# An antibody Fv against a bacterial nucleotidyltransferase domain

A tryptophan on one of the target's helices was the landmark of this site. Around it lay a mix of nonpolar side chains and acidic residues, spread over helices, strands and loops. The target was a bacterial polymerase beta nucleotidyltransferase domain-containing protein, possibly just one domain of it, and the binder was an antibody Fv. Every structure and binding outcome here was computed, not measured.

Target sequence: MVKAEIESVVKRYISVLKETGFTIDHAYIYGSCARGDNSSDSDIDIMLVSDMFDTDDDGILSSPWLYTVKVDHRIEPVAVGSRRFKSDTGSPLIEIVKKEGVKIM

Starting Fv: VH: QVQLVQSGAEVRKPGASVKVSCKASGDTSGAYSISWVRQAPGQGLEWMGSIQIFNGVAAYAQKFQGRVTITADESTSTAYMELSSLRSEDTAIYYCARRVKIGRAGDSWGKGTLVTVSS VL: DIQMTQSPSTLSASIGDRVTITCRASEGIGIFLAWYQQKPGKAPKLLIYKASYLASGAPSRFSGSGSGTDFTLTISSLQPDDFATYYCQQFYSRPFTFGGGTKLEIK

Predicted complex (target, then binder):
Amino acid sequence: MVKAEIESVVKRYISVLKETGFTIDHAYIYGSCARGDNSSDSDIDIMLVSDMFDTDDDGILSSPWLYTVKVDHRIEPVAVGSRRFKSDTGSPLIEIVKKEGVKIM
Amino acid sequence: QVQLVQSGAEVRKPGASVKVSCKASGDTSGAYSISWVRQAPGQGLEWMGSIQIFNGVAAYAQKFQGRVTITADESTSTAYMELSSLRSEDTAIYYCARRVKIGRAGDSWGKGTLVTVSS
Amino acid sequence: DIQMTQSPSTLSASIGDRVTITCRASEGIGIFLAWYQQKPGKAPKLLIYKASYLASGAPSRFSGSGSGTDFTLTISSLQPDDFATYYCQQFYSRPFTFGGGTKLEIK
């Protein structure tokens, strides 16, 4: 279960992204924060799913992390296209998110 | 903790190509970006490019555009860098570095791969 | 490309000294700057990320400050293990350029 403090931080981050112009379709918390065994030093691992990330543009795929400083330095976002998230059965990371991830939106 | 193991030293003639591997081991469950950074003898560090292991998406410094190809295999946690049309000034130690955030500063580094280009 | 200018290029100092190394970006990079330590024959080691956050395993005598274009790495009390070359790197915009390095030598 995700701790209330972590959930609050992540919701604020998603709000900042949306205000900036990102179109976020789904967001998942994964890793230790999703399991509830995180420490105060743990990263806050987030997978951001959106059609805007169905691209080979490294600048677009990395752009969400530029906004972590406005919210919490522990945030570690990963961007993935909606088509890949739905159809890719070979990615260990996507499998972890589908198995253990907590959908926050 | 992540350990990065690079392939061994290489000697090549001008005009040839070289391919260096970088395998991540240990805790590889998160998203990784592997950067390639080289250092010529007695010189500073030079960023060549990077690849997002998760997406397979590479970015390159303009200086190396067209000569460098960076690829990855997510299932084996391995990145590769191939440099073609080698010149003597390409003699350097080639490092790989891992960063959780895509295309960012490296928090773990390989020990480097010496590539010597000589006639 | 964003140029990173480090100064000084060489610095001589004594054990116990407070040491300051600077890095200037040719354009604003926010806080997206890292500092590395490199000893001869070894890979670089991350000391500071996001301008001021101490990396895991880095000694607490290292600190970083700055934002925008001007950045500083400080060693509060120089130890024998600190003689090395130090590099800054920006990771705001590709290519993620390094500074030219600062060689810290024993006086």
């Amino acid at each position: 279960m995700v701790k209330a403090e972590i959930e609050s931080v992540v919701k604020r981050y998603i709000s900042v992204l949306k205000e900036t112009g990102f179109t976020i379709d789904h967001a998942y918390i994964y890793g230790s924060c999703a399991r509830g065994d995180n420490s105060s030093d743990s990263d806050i691992d987030i997978m951001l799913v959106s059609d805007m990330f169905d691209t080979d543009d490294d600048g677009i795929l990395s752009s969400p992390w530029l906004y972590t400083v406005k919210v919490d330095h522990r945030i570690e976002p990963v961007a993935v296209g909606s088509r890949r998230f739905k159809s890719d059965t070979g990615s260990p990371l996507i499998e972890i998110v589908k198995k253990e991830g907590v959908k926050i939106m | 903790q992540v350990q990065l193991v690079q392939s061994g030293a290489e000697v090549r003639k001008p005009g040839a190509s070289v391919k260096v591997s970088c395998k991540a081991s240990g805790d590889t469950s998160g998203a990784y970006s592997i950067s390639w950074v080289r250092q010529a003898p007695g010189q500073g560090l030079e960023w060549m490019g990077s690849i997002q292991i998760f997406n397979g998406v590479a970015a390159y410094a303009q200086k190396f555009q067209g000569r460098v190809t960076i690829t990855a295999d997510e299932s084996t946690s391995t990145a590769y860098m191939e440099l073609s049309s080698l010149r003597s000034e390409d003699t350097a130690i080639y490092y790989c570095a891992r960063r959780v955030k895509i295309g960012r500063a490296g928090d773990s580094w390989g020990k480097g791969t010496l590539v010597t280009v000589s006639s | 490309d964003i140029q990173m200018t480090q100064s000084p290029s060489t610095l001589s100092a004594s054990i116990g000294d407070r040491v300051t190394i600077t890095c200037r970006a040719s354009e604003g990079i926010g806080i997206f700057l890292a500092w590395y330590q490199q000893k001869p024959g070894k890979a670089p080691k991350l000391l500071i990320y996001k301008a001021s956050y101490l990396a895991s395993g880095a000694p607490s005598r290292f600190s970083g400050s700055g934002s925008g274009t001007d950045f500083t790495l400080t060693i509060s009390s120089l130890q024998p293990d600190d003689f090395a070359t130090y590099y800054c790197q920006q990771f705001y915009s590709r290519p993620f350029t390094f500074g030219g390095g600062t060689k810290l030598e024993i006086k």

H: and L: mark the binder's heavy and light chains, and residues without a prefix belong to the target. Numbering runs sequentially along each chain rather than following an antibody scheme. Each round applied a pair of swaps to the incumbent, meaning the best design so far, and was judged against it.

## CDR-H2 and its neighbouring heavy-chain loops

Round 1 tried H:F54→L + H:G103→K, and predicted affinity decreased sharply. In the starting design, H:F54 of CDR-H2 rested on a largely nonpolar patch made of M47, V78, V80, R84, L93 and I94, while its backbone hydrogen-bonded to R84. H:G103 in CDR-H3 had no lasting contact. The variant could not be placed reliably on the target, so there were no new contacts to read. Leucine kept the nonpolar character at one position, whereas lysine put a long, charged side chain where there had been none. The glycine may have mattered for loop shape, but the pair could not be separated.

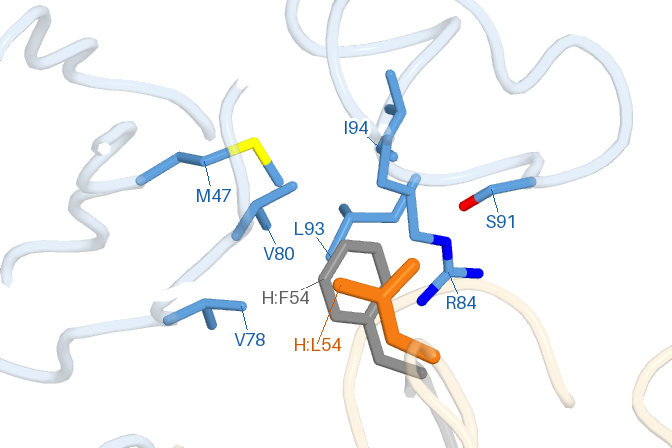
H:F54→L is shown near M47, V78, V80, R84, L93 and I94, with the old side chain in gray, the new one in orange and target residues in blue. Each close-up shows one of several predicted models, with close polar atoms joined by dashes; the discussion ignores those that don't recur across predictions.

In round 2, H:F54→Q + L:Y49→T was predicted to impair binding severely. Again no trustworthy pose emerged. Glutamine offered a polar amide to the greasy surface that phenylalanine had covered, which was plausibly a poor trade. Framework residue L:Y49 had no stable hold on the target, although shrinking it could have unsettled nearby loops.

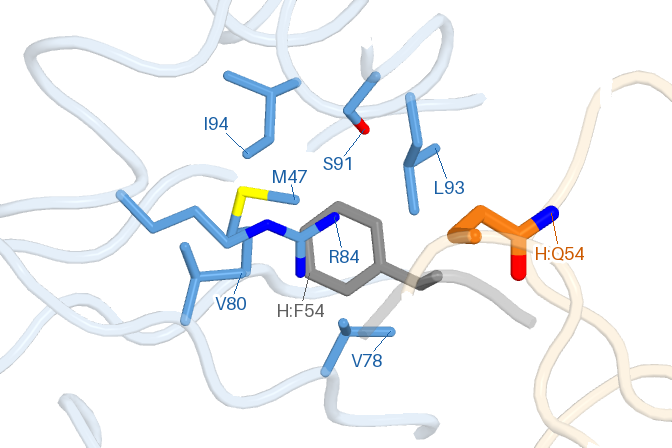
H:F54→Q is shown against M47, V78, V80, R84, L93 and I94.

Round 3 paired H:G30→R + H:R104→F, with a large decrease in predicted affinity. H:G30 in CDR-H1 had only grazed L93, and H:R104 in CDR-H3 had only grazed W65. Those faint contacts did not explain the result, and the variant's pose was too uncertain to help. Crowding at the glycine and loss of a positive charge near an acidic target were both possibilities.

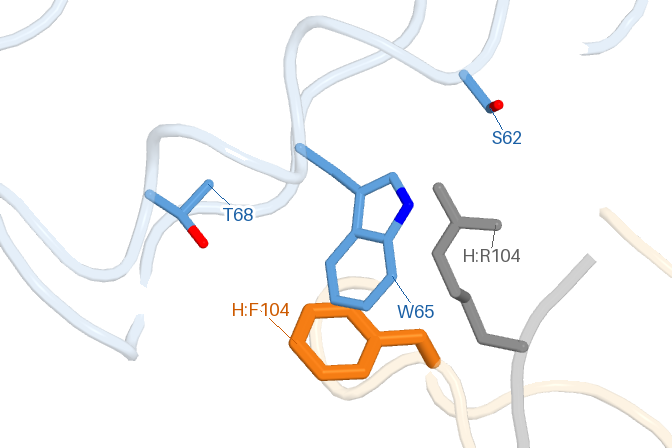
H:R104→F is shown near S62, W65 and T68, with the variant overlaid on the earlier design's pose.

## From the V78 strand to the L61 helix

Predicted affinity stayed about level in round 4, with H:A31→P + L:Y53→W. Proline in CDR-H1 kept alanine's contact with V78 and also reached L93. Tryptophan in CDR-L2 lay against H73, as tyrosine had. Elsewhere, framework residue H:E74 lost its hydrogen bond to S91 and its packing against S91 and P92. Both swaps roughly preserved the local chemistry, which may be why they were tolerated, but neither was kept.

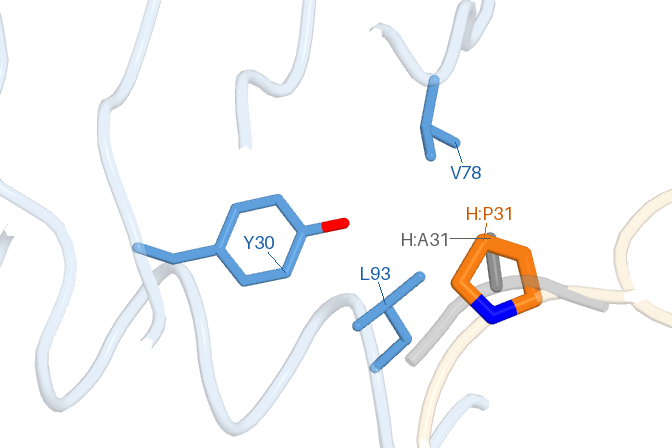
H:A31→P is shown beside Y30, V78 and L93.

Round 5 brought H:S29→A + H:N55→F, which was predicted to impair binding. H:S29 had brushed L93 and I96, while H:N55 had leaned on L61 and hydrogen-bonded to R84. Phenylalanine could not make that side-chain hydrogen bond and needed considerably more room. With no dependable pose for the variant, crowding in CDR-H2 remained only a hypothesis.

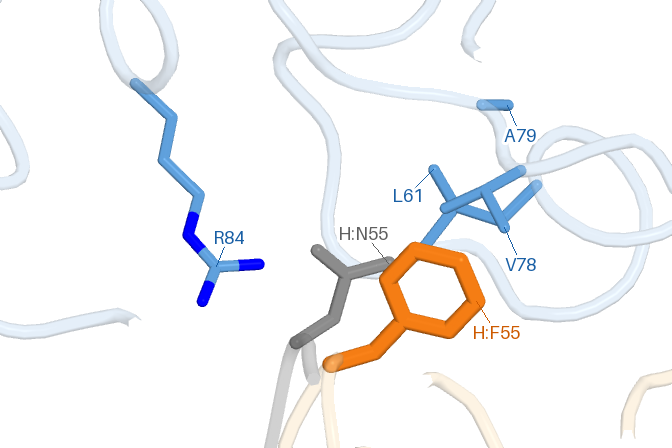
H:N55→F is shown among L61, V78, A79 and R84.

H:V100→H + H:I102→H, in round 6, left predicted affinity essentially unchanged. H:V100 had lightly touched E76, and its replacement made no consistent contact. At the other CDR-H3 position, isoleucine's packing against S62 gave way to a backbone hydrogen bond from histidine to E76. Neighbouring H:K101 stopped packing against E76. The loop appeared to exchange one set of contacts for another of similar worth, and the starting design remained the incumbent.

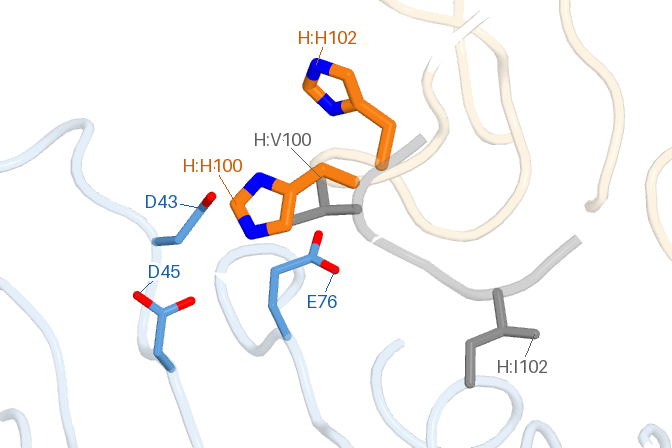
H:I102→H and H:V100→H are shown near D43, D45 and E76, with the old binder overlaid on the new pose.

Round 7 tested H:Q52→N + H:N55→S, and predicted affinity increased greatly. Both CDR-H2 side chains became shorter while staying polar. H:Q52 had hydrogen-bonded to D58, but asparagine found no regular partner. Serine only skimmed L61 and R84, giving up the packing and hydrogen bond of H:N55. H:E74 also lost its salt bridge to R84 and its contacts with S91.

These local losses did not explain the gain. One reading was that a slimmer CDR-H2 let the Fv settle differently, since the new model had CDR-H3 forming salt bridges with D43 and D45 and backbone hydrogen bonds with E76. Neither swap was tested alone, and both were carried forward in the new incumbent.

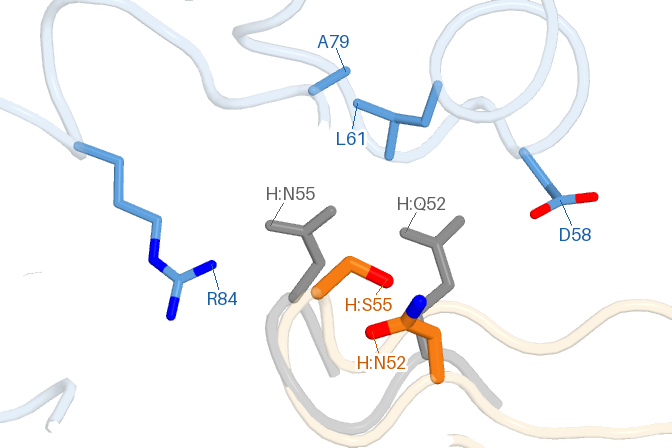
H:N55→S and H:Q52→N are shown near D58, L61, A79 and R84.

## The W65 helix and the acidic residues nearby

Round 8 made H:R104→L + L:F32→L and was predicted to impair binding strongly. In the incumbent, H:R104 formed a salt bridge with D43. Leucine could not do that and lay against W65 instead. In CDR-L1, L:F32 had spanned W65, V69 and H73, whereas the smaller leucine reached only W65. The backbone hydrogen bonds from H:I102 and H:G103 to E76 disappeared too, while H:E74 regained its contacts with R84 and S91. Nonpolar contact with the tryptophan apparently could not make up for the lost charge pairing and narrower coverage of the helix.

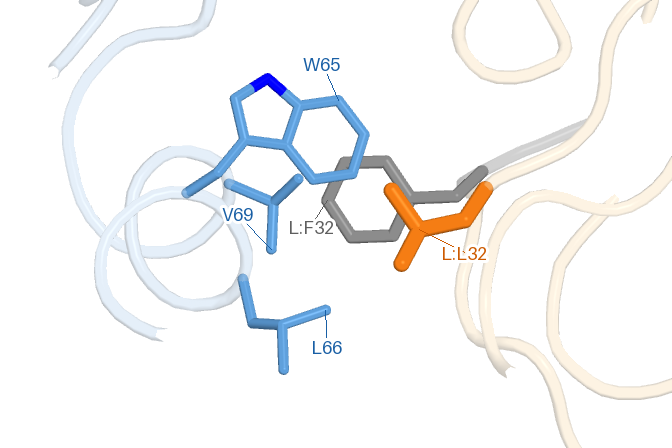
L:F32→L is shown beside W65, L66 and V69, with the old binder superimposed on the new pose.

Predicted affinity also fell steeply in round 9, with H:G103→M + L:F32→L. Methionine packed against V69 and H73, but glycine's backbone hydrogen bond to E76 was gone. This time the light-chain leucine had no persistent contact at all. H:K101 lost its salt bridge to D45, and L:Y92 came off L66. The methionine may have intruded on the surface that L:F32 had used. The two rounds shared L:F32→L, which cast suspicion on it without isolating it. In both, the return of H:E74 to R84 and S91 failed to rescue the design.

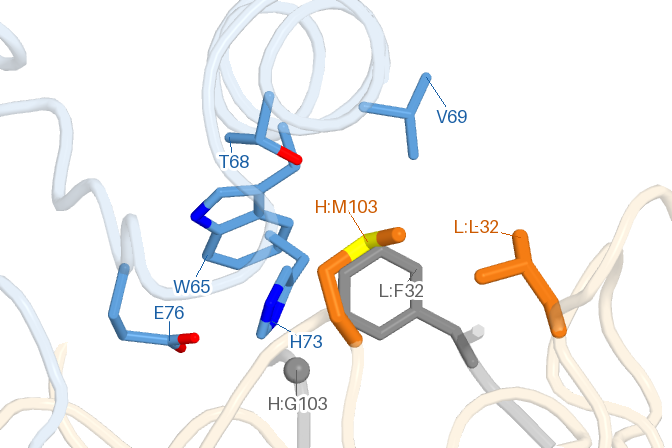
L:F32→L and H:G103→M are shown around W65, T68, V69, H73 and E76.

Round 10 combined H:F54→W + L:Y92→V, for a major decrease in predicted affinity. H:F54 had still occupied the patch around V80 and I94. L:Y92 in CDR-L3 had packed along W65, L66 and V69, with a hydrogen bond from its backbone to W65 and another to the backbone of L66. The variant yielded no credible pose. Tryptophan may have been too large for the patch, and valine had neither tyrosine's reach nor its hydroxyl. Either could have been responsible.

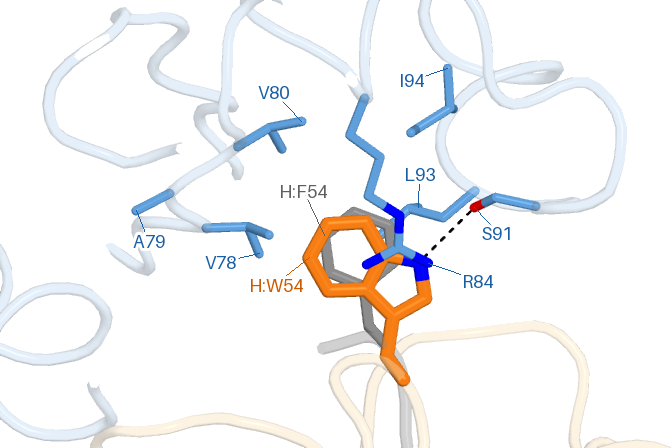
H:F54→W is shown near V78, V80, R84, L93 and I94.

## The R84 and H73 sides of the site

H:S55→Y + L:I31→S, in round 11, was predicted to impair binding substantially. Tyrosine made more contact than serine had, packing against L61 and A79 and hydrogen-bonding to the A79 backbone. However, nearby H:V57 lost its packing against D56 and D58. In CDR-L1, replacing isoleucine with serine removed a contact with H73. The tyrosine may have gained its contacts by displacing the rest of its loop, so a better-connected residue did not mean a better interface.

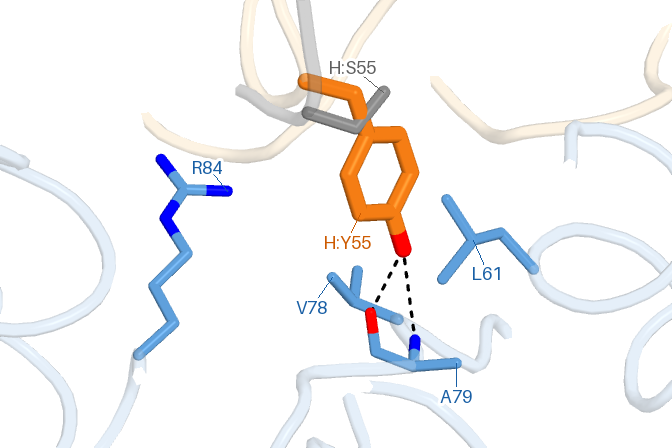
H:S55→Y is shown among L61, V78, A79 and R84.

Round 12 introduced H:S55→R + H:R104→H, and predicted affinity dropped heavily. No reliable pose was obtained. Arginine put a long, positive side chain where serine had just fitted beside L61 and the positive R84. Histidine, shorter and mostly neutral, was unlikely to maintain the salt bridge from H:R104 to D43. Phenylalanine, tyrosine and arginine at H:55 had now all appeared in poorer designs, consistent with limited room, though each came with another swap.

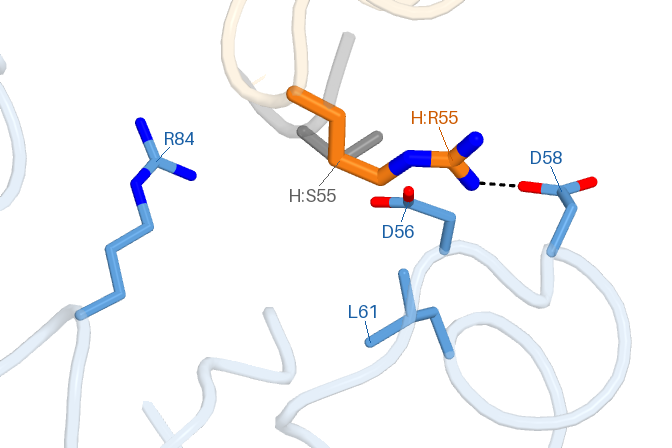
H:S55→R is shown near D56, D58, L61 and R84.

In round 13, H:F54→L + L:Y53→R was predicted to improve binding. Leucine kept the backbone hydrogen bond to R84 and the contact with I94, but gave up the rest of phenylalanine's packing. L:Y53 had been lying against D41 in the incumbent, whereas arginine both packed against H73 and hydrogen-bonded to it. L:R94 also gained packing against D58. The long, flexible hydrogen-bond donor may have suited this polar edge, though the credit belonged to the pair. Both swaps entered the incumbent.

The same H:F54→L swap had been part of round 1, so the aromatic ring was evidently not essential. The earlier loss may have come from H:G103→K or from the different CDR-H2 background.

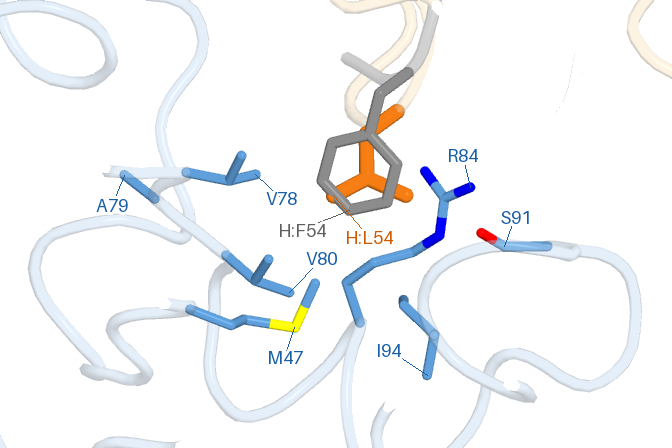
H:F54→L is shown near M47, V78, V80, R84 and I94.

## CDR-H3 between W65 and P77

Round 14 tried H:Y32→F + H:I102→V, and the decrease in predicted affinity was large. Removing the hydroxyl from H:Y32 in CDR-H1 ended its marginal contacts with L61 and S62. H:I102 had packed against S62, W65 and P77, and valine retained W65 and P77 but not S62. A snug fit near S62 may have mattered, but such small contact changes did not fully account for the size of the drop.

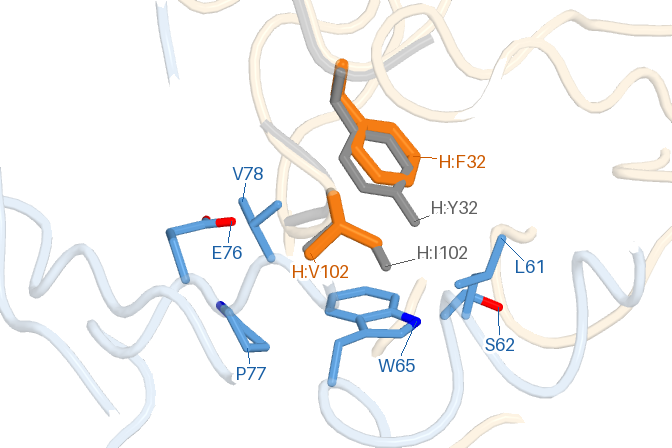
H:I102→V and H:Y32→F are shown around L61, S62, W65 and P77.

With H:I102→G + L:G30→N, round 15 was predicted to impair binding badly. Glycine hardly reached W65 and left S62 and P77 behind. Asparagine in CDR-L1 added a contact with V69 where glycine had made none. H:R104 abandoned its salt bridge with D43, instead hydrogen-bonding to S62 and packing against W65, and L:R53 gained a hydrogen bond to the D41 backbone. Meanwhile, H:L54 lost I94 and H:V57 lost L61. Removing the isoleucine side chain probably left a gap that the interface rearranged to fill. Histidine had been tolerated there in the starting background, so bulk may have mattered more than isoleucine itself.

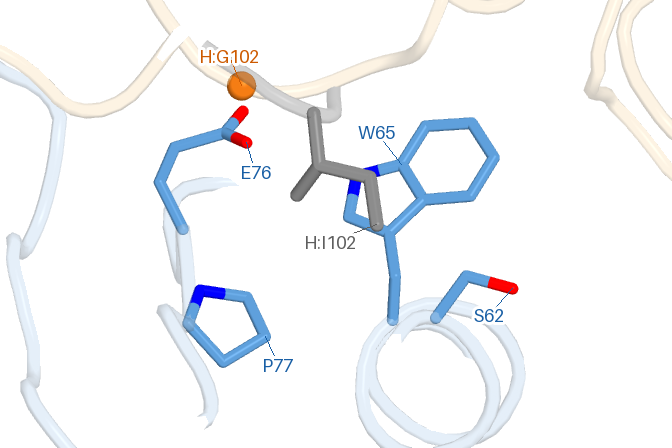
H:I102→G is shown near S62, W65, E76 and P77.

## The resulting Fv

The best design overall came from round 13 and carried H:Q52→N + H:F54→L + H:N55→S + L:Y53→R. Its predicted affinity was far higher than that of the starting design, and its interface was modelled with confidence.

Final Fv: VH: QVQLVQSGAEVRKPGASVKVSCKASGDTSGAYSISWVRQAPGQGLEWMGSINILSGVAAYAQKFQGRVTITADESTSTAYMELSSLRSEDTAIYYCARRVKIGRAGDSWGKGTLVTVSS VL: DIQMTQSPSTLSASIGDRVTITCRASEGIGIFLAWYQQKPGKAPKLLIYKASRLASGAPSRFSGSGSGTDFTLTISSLQPDDFATYYCQQFYSRPFTFGGGTKLEIK

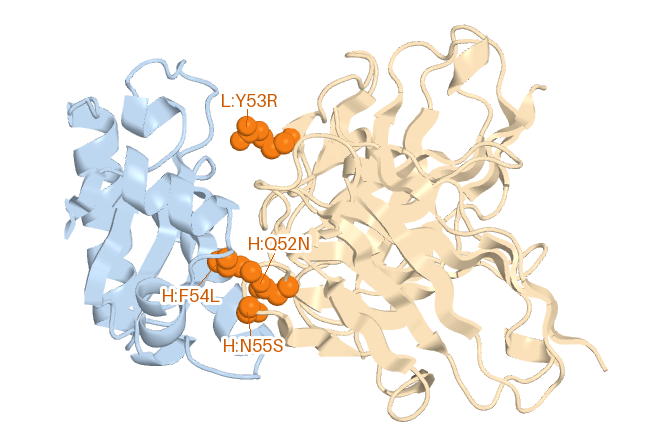
The whole final complex is shown with the target in pale blue, the binder in pale orange and the side chains that differ from the start as orange spheres.

## What this target wants from a binder

The predictions favored broad nonpolar coverage of the W65 helix. L:F32 spanned W65, L66 and V69, supported by L:I31 on V69, L:F91 on W65 and L:Y92 on L66. H:I102 filled the space beside S62, W65 and P77.

They also favored long, positive side chains facing the acidic residues. H:K101 paired with D43 and D45, H:R104 with D43, L:K50 with E76 and L:R94 with D58, although only H:R104 among these was tested by substitution. Glycine at H:103 offered its backbone to E76, and L:R53 hydrogen-bonded to H73.

In CDR-H2, the favored combination was short polar residues at H:52 and H:55 with a moderately sized hydrophobe at H:54, whose backbone hydrogen-bonded to R84. H:V57 covered D56, D58 and L61.

Since every swap came in a pair, the cautions remained inferences. The predictions argued against bulk at H:55 or H:103, glutamine or tryptophan at H:54, loss of the arginine at H:104, and smaller side chains at H:102, L:31, L:32 or L:92. They gave no reason to pursue an extra contact, such as those of H:E74, at the expense of the helix packing and CDR-H3 salt bridges.